# Nanobody mutations against a putative DNA-binding transcriptional regulator

The target is a putative DNA-binding transcriptional regulator from Enterobacteriaceae.

Target sequence: MAYMSIFTIDSTMNVASLTSYQTIKPMLSRYLYRQNTHPGENEGLALFIIKRTNLSRTHVFRVLADLKTGGYITMKRGKLVSIDRPLPEAY

Starting nanobody, numbered sequentially along the chain: QVQLQESGGGLVQAGGSLRLSCAASGIDSDGYPPAWYRQTPGKQRERIAIIFSSGGTDYVDSVKGRFTISRDDAKNTMYLQMNSLIPEDTAVYYCNLRYTVDDEISDFWGRGTQVTVSS

Folding the sequences together gives this model.
């Protein structure tokens, strides 16, 4: 709950956002590994993260949108295709 | 129609500081992570700073600790505070706003502002 009120703009006081990004960040590499070893799997990246964490749907989508728009990742039809530049150390 | 206008460039001695501004108009209220780029002649534009919707930031190593990106949403203005300038920072600086819809990317650029750092 606290991160939703801090979540919007105040990055210096947003402890929940920093913690949640550190949870999301390794999931990107884990997703790519799983897709390479289980190519029949049709799960989207956001759902993969949501199912394996207690993060809100809205927060996961916002982080992924910023990473996509910022040129850090390529996504097609909700699936992670590639990590295109080093992921930011903090969000 | 999105319009971006940079200002604050100029000539400064090494070790000096400048603050660049980017005023945006014609945007809706959707948050897109705005960014600063720079370009020297003969090279591709390099993204040097970006600010996320969370307020978090990312910088290239060559400017970390010296440059700070920020935004003022009430004024639709983004800033780049540049401290401890060195001659290698000489470039045209551009602000950028990027849209991504259904995996399609659209970029909006300002006209650029020249920064020249003398030794």
């Amino acid at each position: 709950m606290a991160y939703m009120s801090i979540f919007t703009i105040d990055s210096t006081m947003n402890v929940a956002s920093l913690t949640s990004y550190q949870t999301i960040k390794p999931m990107l590499s884990r997703y790519l590994y799983r897709q390479n070893t289980h190519p029949g799997e049709n799960e989207g990246l956001a759902l993969f993260i949501i199912k394996r964490t207690n993060l809100s749907r809205t927060h996961v989508f916002r982080v992924l949108a910023d990473l996509k728009t910022g040129g850090y990742i390529t996504m097609k039809r909700g699936k992670l295709v590639s990590i295109d530049r080093p992921l930011p150390e903090a969000y | 129609q999105v319009q971006l206008q940079e200002s604050g460039g100029g000539l400064v001695q090494a070790g000096g500081s400048l603050r660049l501004s980017c005023a945006a108009s014609g945007i809706d209220s959707d948050g897109y992570p705005p960014a600063w780029y720079r370009q020297t002649p003969g090279k591709q534009r390099e993204r040097i700073a970006i600010i996320f919707s969370s307020g978090g930031t990312d910088y290239v190593d060559s400017v970390k600790g010296r440059f700070t990106i920020s935004r003022d949403d009430a004024k639709n203005t983004m800033y780049l505070q540049m401290n401890s300038l060195i001659p290698e920072d000489t470039a045209v600086y551009y602000c950028n706003l990027r849209y991504t819809v259904d995996d399609e990317i659209s970029d909006f650029w300002g006209r650029g502002t020249q920064v020249t750092v003398s030794s």

Every structure and binding outcome here is a computed prediction, not a measurement.

## Round 1: I50->R, S53->Q, G56->N

The CDR2 mutations I50->R, S53->Q and G56->N appear, in the prediction, to compromise binding severely. In the starting nanobody, I50 packs against target Y72, S53 hydrogen-bonds to target D66 and Y91, and G56 grazes Y91. The variant cannot be placed reliably, so the loss cannot be traced to one mutation. The starting design remains the parent sequence.

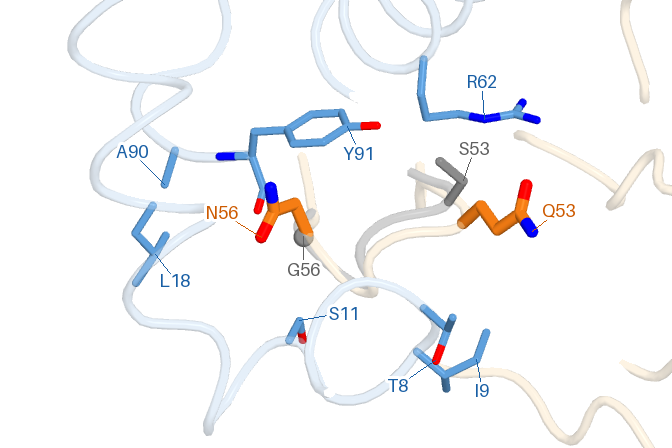
S53->Q and G56->N laid onto the parent's pose near target R62, A90 and Y91, with old side chains gray, new ones orange and target residues blue. Dashes in these pictures mark polar contacts in a single prediction; some don't hold up in repeat predictions, and the text doesn't count them.

## Round 2: S53->E, G56->H

With S53->E and G56->H in place, predicted binding is far weaker than for the parent sequence. No dependable complex emerges. Glutamate might be repelled by target D66, which the serine hydrogen-bonds, and histidine might crowd target Y91.

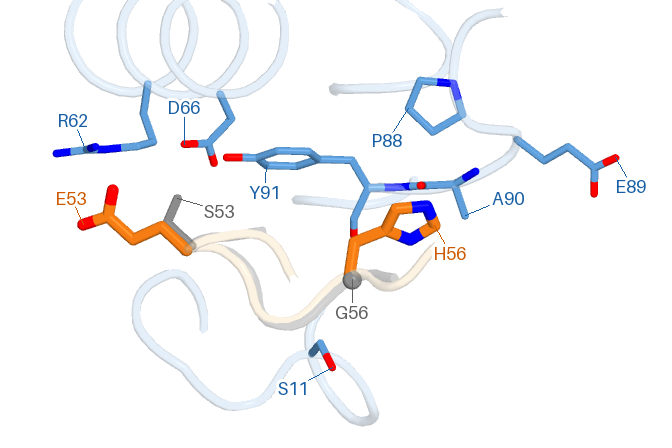
S53->E and G56->H laid onto the parent's pose near target R62, D66 and Y91.

## Round 3: G56->S, D103->Y

Together, G56->S and D103->Y greatly weaken modelled binding. Tyrosine cannot reproduce the salt bridge from CDR3 residue D103 to target K68, and the pose becomes uncertain. All three variants so far replace G56, so glycine's small size or flexibility may matter, though it never changes alone.

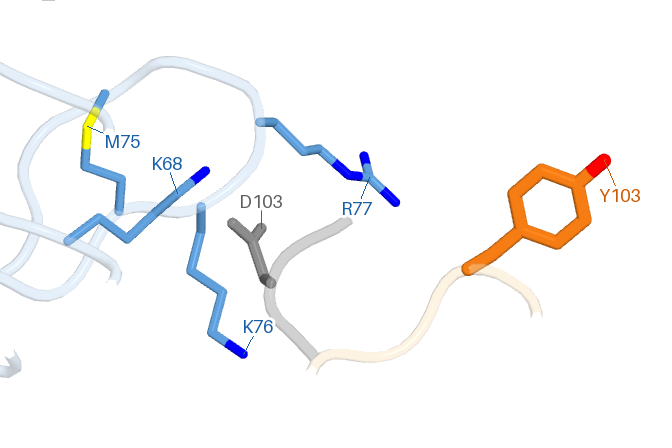
D103->Y laid onto the parent's pose near target K68 and M75.

## Round 4: G31->T, D58->S

The G31->T, D58->S variant is predicted to be affinity-lowering. Position 31 in CDR1 has no lasting target contact in either form. In CDR2, D58 hydrogen-bonds to target Y72 and packs against P88, whereas the shorter serine only brushes them, which plausibly explains the loss.

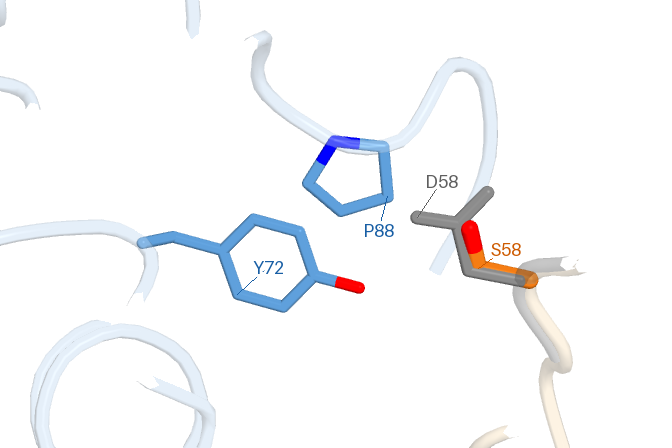
D58->S beside target Y72 and P88.

## Round 5: P34->M, S54->H, R98->G

Modelled with the target, the variant carrying P34->M, S54->H and R98->G is seemingly a stronger binder. In CDR1, M34 lightly touches target T69, where proline had no steady contact. In CDR2, H54 still packs against target Y91 but lacks serine's hydrogen bond to its backbone. In CDR3, G98 replaces arginine's packing against T69 with a backbone hydrogen bond.

The pose shifts. Binder Y37 gains a hydrogen bond to the T69 backbone, while P33 and R47 gain packing against target D66 and G70, respectively. Binder I50 leaves target Y72, F52 leaves P88, and S53 loses its bond to Y91. Removing the long arginine may let the target helix settle closer, but no mutation is isolated. This variant becomes the parent sequence.

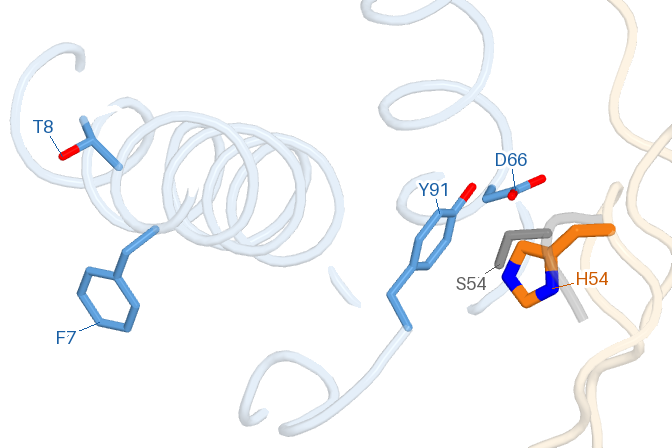
S54->H near target D66 and Y91.

## Round 6: P33->R, N96->S, G98->Y

For P33->R, N96->S and G98->Y, the prediction is, in short, much worse. In the parent, P33 lies against target A65, D66 and T69, and both N96 and G98 meet T69. The variant has no reliable pose, perhaps because two large side chains now compete for space along this helix.

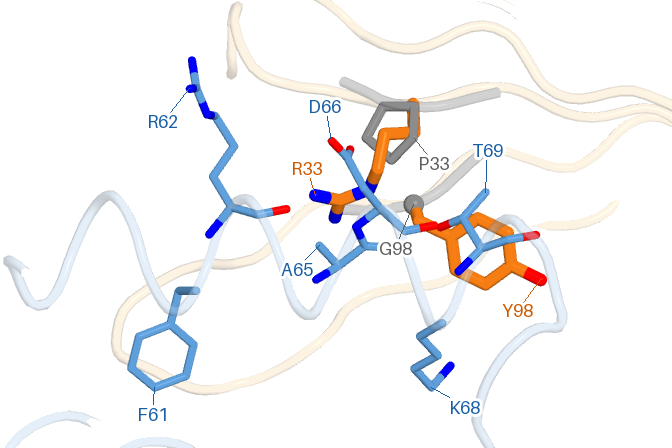
P33->R and G98->Y laid onto the parent's pose near target A65, D66 and T69.

## Round 7: P33->L, D107->T

In the model, P33->L with D107->T appears to compromise binding heavily. Leucine keeps target D66 and T69 but loses A65. Threonine in CDR3 gives up a salt bridge with target K68 and packs against T69. Binder R47 also loses its packing on target G70, as does I105 on F61, suggesting a poorer fit along the whole helix.

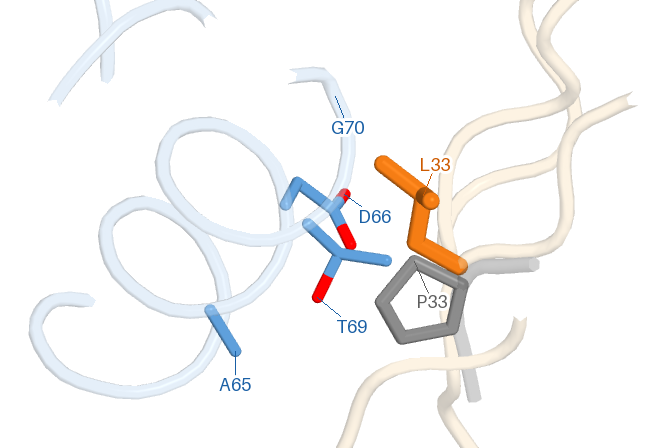
P33->L beside target A65, D66 and T69.

## Round 8: I50->Q, S53->Y, D103->F

With I50->Q, S53->Y and D103->F in place, expected binding is much weaker. Glutamine trades packing against target T69 and G70 for a hydrogen bond to the D66 backbone. Y53 keeps its backbone bond to D66 but loses the side-chain one. F103 still packs against target R57 and F61, but cannot form the salt bridge that D103 now makes with R57. Binder R47 also loses its bond to target Y72. Any of these losses could contribute.

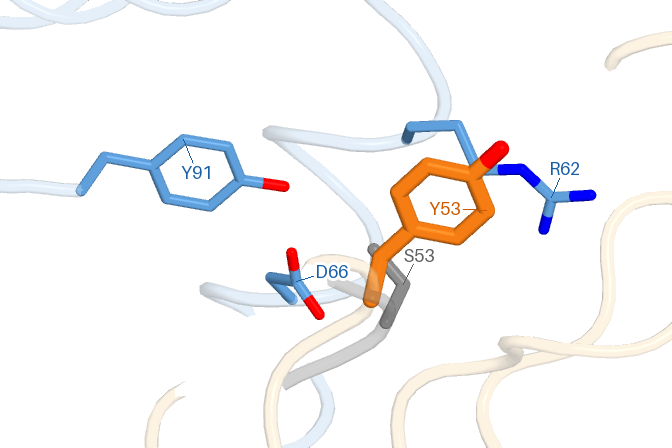
S53->Y near target R62, D66 and Y91.

## Round 9: T100->V

T100->V in CDR3 weakens predicted binding. Threonine only grazes target F61 and A65. Valine, with a methyl replacing the hydroxyl, packs against F61, and binder H54 gains a hydrogen bond to the target Y91 backbone. However, the bond between binder R47 and target Y72 disappears, and that loss may outweigh both gains.

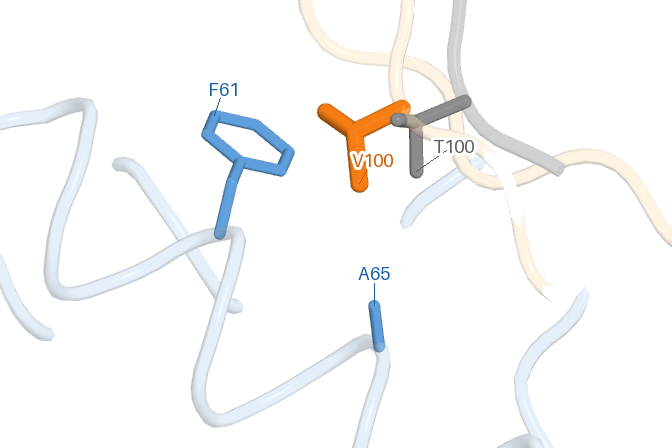
T100->V beside target F61 and A65.

## Round 10: F52->I, S53->Q, L97->Q

The F52->I, S53->Q, L97->Q variant is computed to be strongly affinity-lowering. In the parent's CDR2, F52 packs against target D66, Y72 and Y91, and S53 bonds to D66, while L97 in CDR3 just reaches target T69. The model finds no convincing placement for the variant, possibly because isoleucine lacks the flat ring that spans both tyrosines.

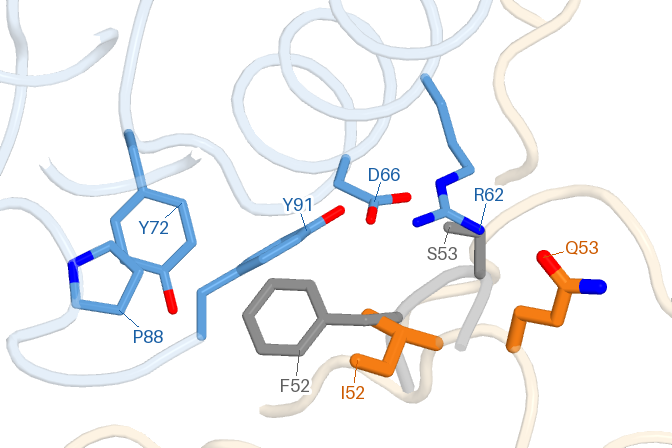
F52->I and S53->Q laid onto the parent's pose near target D66, Y72 and Y91.

## Round 11: S53->Y, I105->L

The modelled S53->Y, I105->L variant is seemingly a weaker binder. Y53 exchanges a side-chain hydrogen bond to target D66 for one to R62. In CDR3, I105 covers target F61, L64, A65, K68 and M75, whereas leucine misses F61 and M75, suggesting that branching matters on this largely nonpolar patch. Binder R47 takes over Y37's bond to the target T69 backbone and loses its own to Y72.

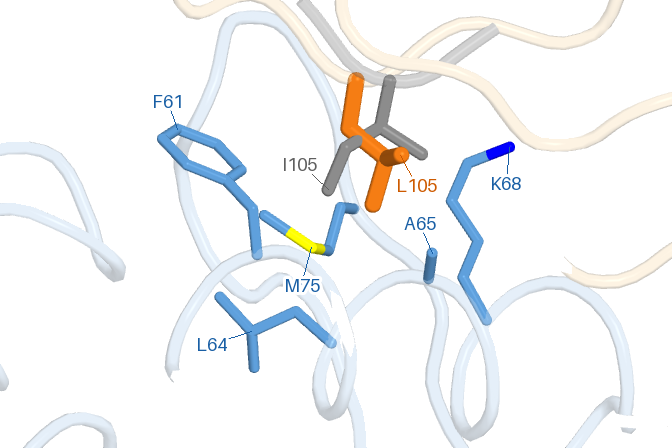
I105->L among target F61, L64, A65, K68 and M75.

## Round 12: F52->Y, S53->I, I105->Y

The predicted verdict on F52->Y, S53->I and I105->Y is far worse. The pose shifts, and Y52 packs against target D66 and G70, losing Y72 and Y91. I53 has no hydroxyl to offer D66. Y105 hydrogen-bonds to target T69 but leaves F61, L64 and M75. Binder Y37 and R47 lose their bonds to T69 and Y72, respectively. New polar contacts apparently do not make up for these losses.

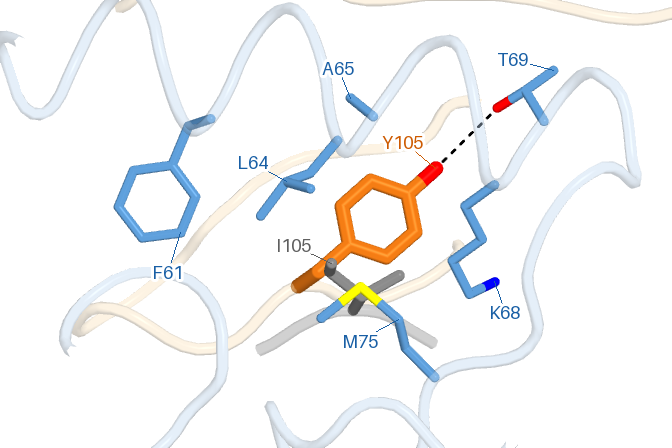
I105->Y near target F61, L64, K68 and T69.

## Round 13: F52->E, D58->S

By the calculation, F52->E with D58->S appears to compromise binding badly. Both original residues engage target Y72, one by packing and one by a hydrogen bond. The variant's pose is unresolved, and replacing a ring with a negative charge beside target D66 is a plausible cause.

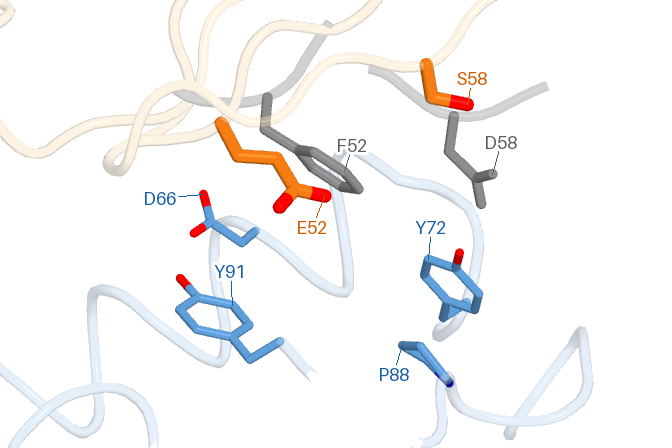
F52->E and D58->S near target D66, Y72, P88 and Y91.

## Round 14: D107->S

With D107->S in place, predicted binding is stronger than for the parent sequence. The salt bridge with target K68 gives way to a glancing contact, so the contacts do not explain the gain. One possibility is that the bridge fails to repay the cost of stripping water from its charges. The result also points tentatively to P33->L in round 7, although threonine and serine may behave differently. D107->S is carried forward.

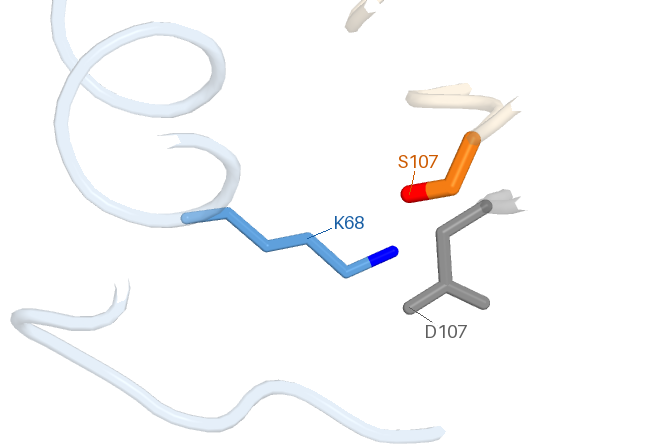
D107->S beside target K68.

## Round 15: P33->Y, I50->T

P33->Y and I50->T sharply weaken modelled binding, leaving no trustworthy pose. Tyrosine may be too large for proline's place against target A65, D66 and T69, while threonine offers less nonpolar surface than isoleucine to target T69 and G70.

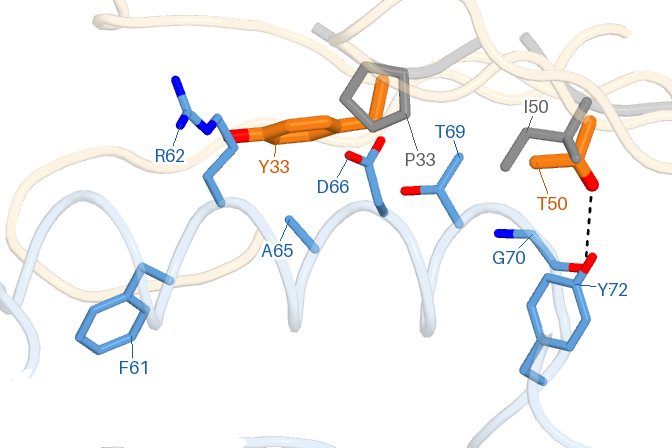
P33->Y and I50->T laid onto the parent's pose near target A65, D66, T69 and G70.

## Round 16: Y99->K, S106->H

The Y99->K, S106->H variant is predicted to be affinity-enhancing. Neither CDR3 position holds a steady target contact before or after, so any effect is presumably indirect, perhaps through loop shape or charge. Both mutations join the parent sequence.

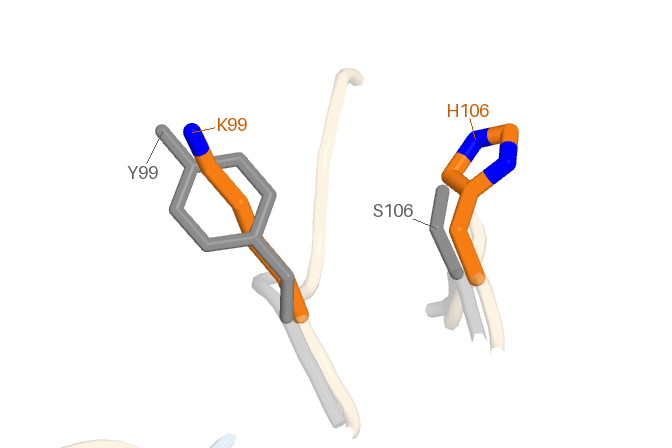
Y99->K and S106->H, with no target residue close enough to be drawn.

## Round 17: H54->V, L97->Y

In the modelled complex, the H54->V, L97->Y variant is seemingly a weaker binder. Valine still packs against target Y91, Y97 loses leucine's faint contact with target T69, and binder F52 regains target P88. These modest changes leave the loss largely unexplained, though histidine's ring may suit Y91 better.

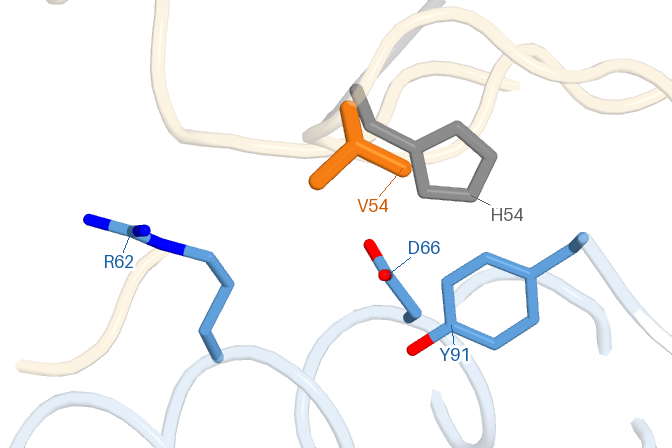
H54->V near target R62, D66 and Y91.

## Round 18: S53->W

In a word, the predicted effect of S53->W is neutral. Tryptophan keeps the backbone hydrogen bond to target D66 and the packing against R62. It loses serine's side-chain bond to D66 but packs against that residue and hydrogen-bonds to target Y91, apparently an even exchange. Bulk alone is therefore unlikely to explain the earlier losses involving position 53. The parent sequence keeps serine.

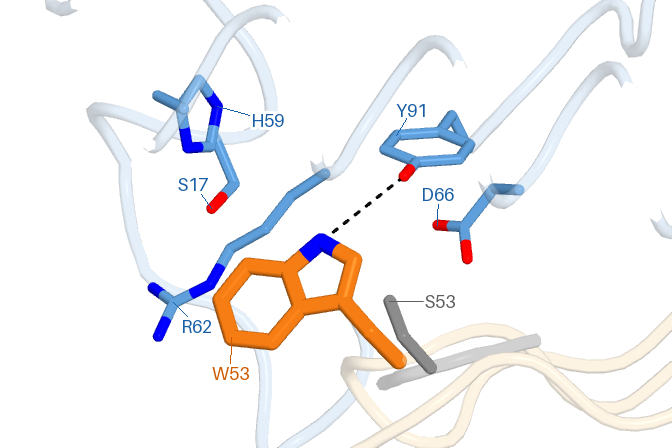
S53->W near target R62, D66 and Y91.

## Round 19: S29->L, H54->S, G98->R

In the prediction, S29->L, H54->S and G98->R appear to compromise binding greatly. Position 29 in CDR1 makes no steady contact either way, and S54 still packs against target Y91. R98 packs against target T69, which glycine by now only brushes. The pose shifts back toward the starting arrangement: binder D103 pairs with target K68, P33 loses A65 and D66, and Y37 loses its bond to T69. This suggests that H54, G98 or both underlie the gain in round 5.

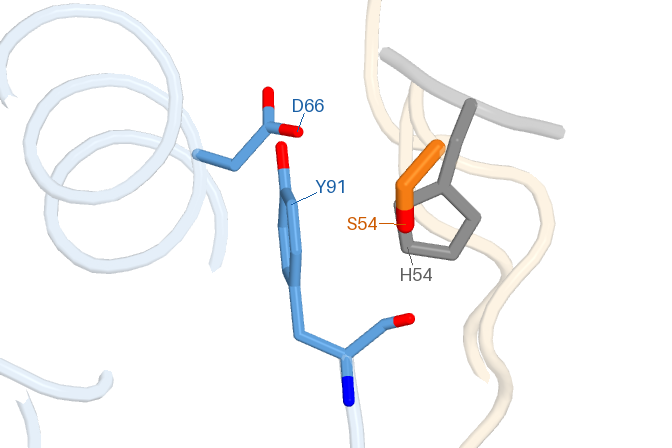
H54->S near target D66 and Y91.

## Final design and target preferences

The best design comes from round 16 and carries P34->M, S54->H, R98->G, Y99->K, S106->H and D107->S. Its interface is modelled confidently, and its predicted binding is far stronger than that of the starting nanobody.

Final sequence: QVQLQESGGGLVQAGGSLRLSCAASGIDSDGYPMAWYRQTPGKQRERIAIIFSHGGTDYVDSVKGRFTISRDDAKNTMYLQMNSLIPEDTAVYYCNLGKTVDDEIHSFWGRGTQVTVSS

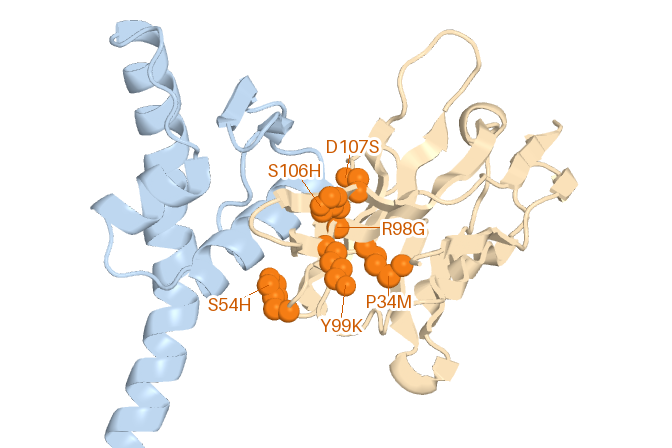
The whole final complex, with the target pale blue, the binder pale orange and side chains that differ from the start as orange spheres.

The predictions favor a close fit along the target surface from F61 to G70, with compact P33 and G98 and nonpolar I50 on the binder. Branched I105 covers target F61, L64, A65 and K68, acidic D103 pairs with target R57, and position 100 fares better as threonine than as valine.

On the adjoining target loops, the predictions favor rings, with binder F52 against Y72 and Y91 and H54 against Y91. Polar anchors complete the interface: framework Y37 bonds to the target T69 backbone, framework R47 and CDR2 D58 bond to Y72, and position 53, as serine or tryptophan, bonds through its backbone to D66.

The predictions disfavor larger residues at binder positions 33 and 98, replacement of F52, G56 or I105, and changes that break the bonds to target Y72, although most of this evidence comes from combined mutations. Extra contacts alone are a poor guide, since added packing at position 100 accompanies weaker predicted binding, while giving up the salt bridge at 107 accompanies stronger predicted binding.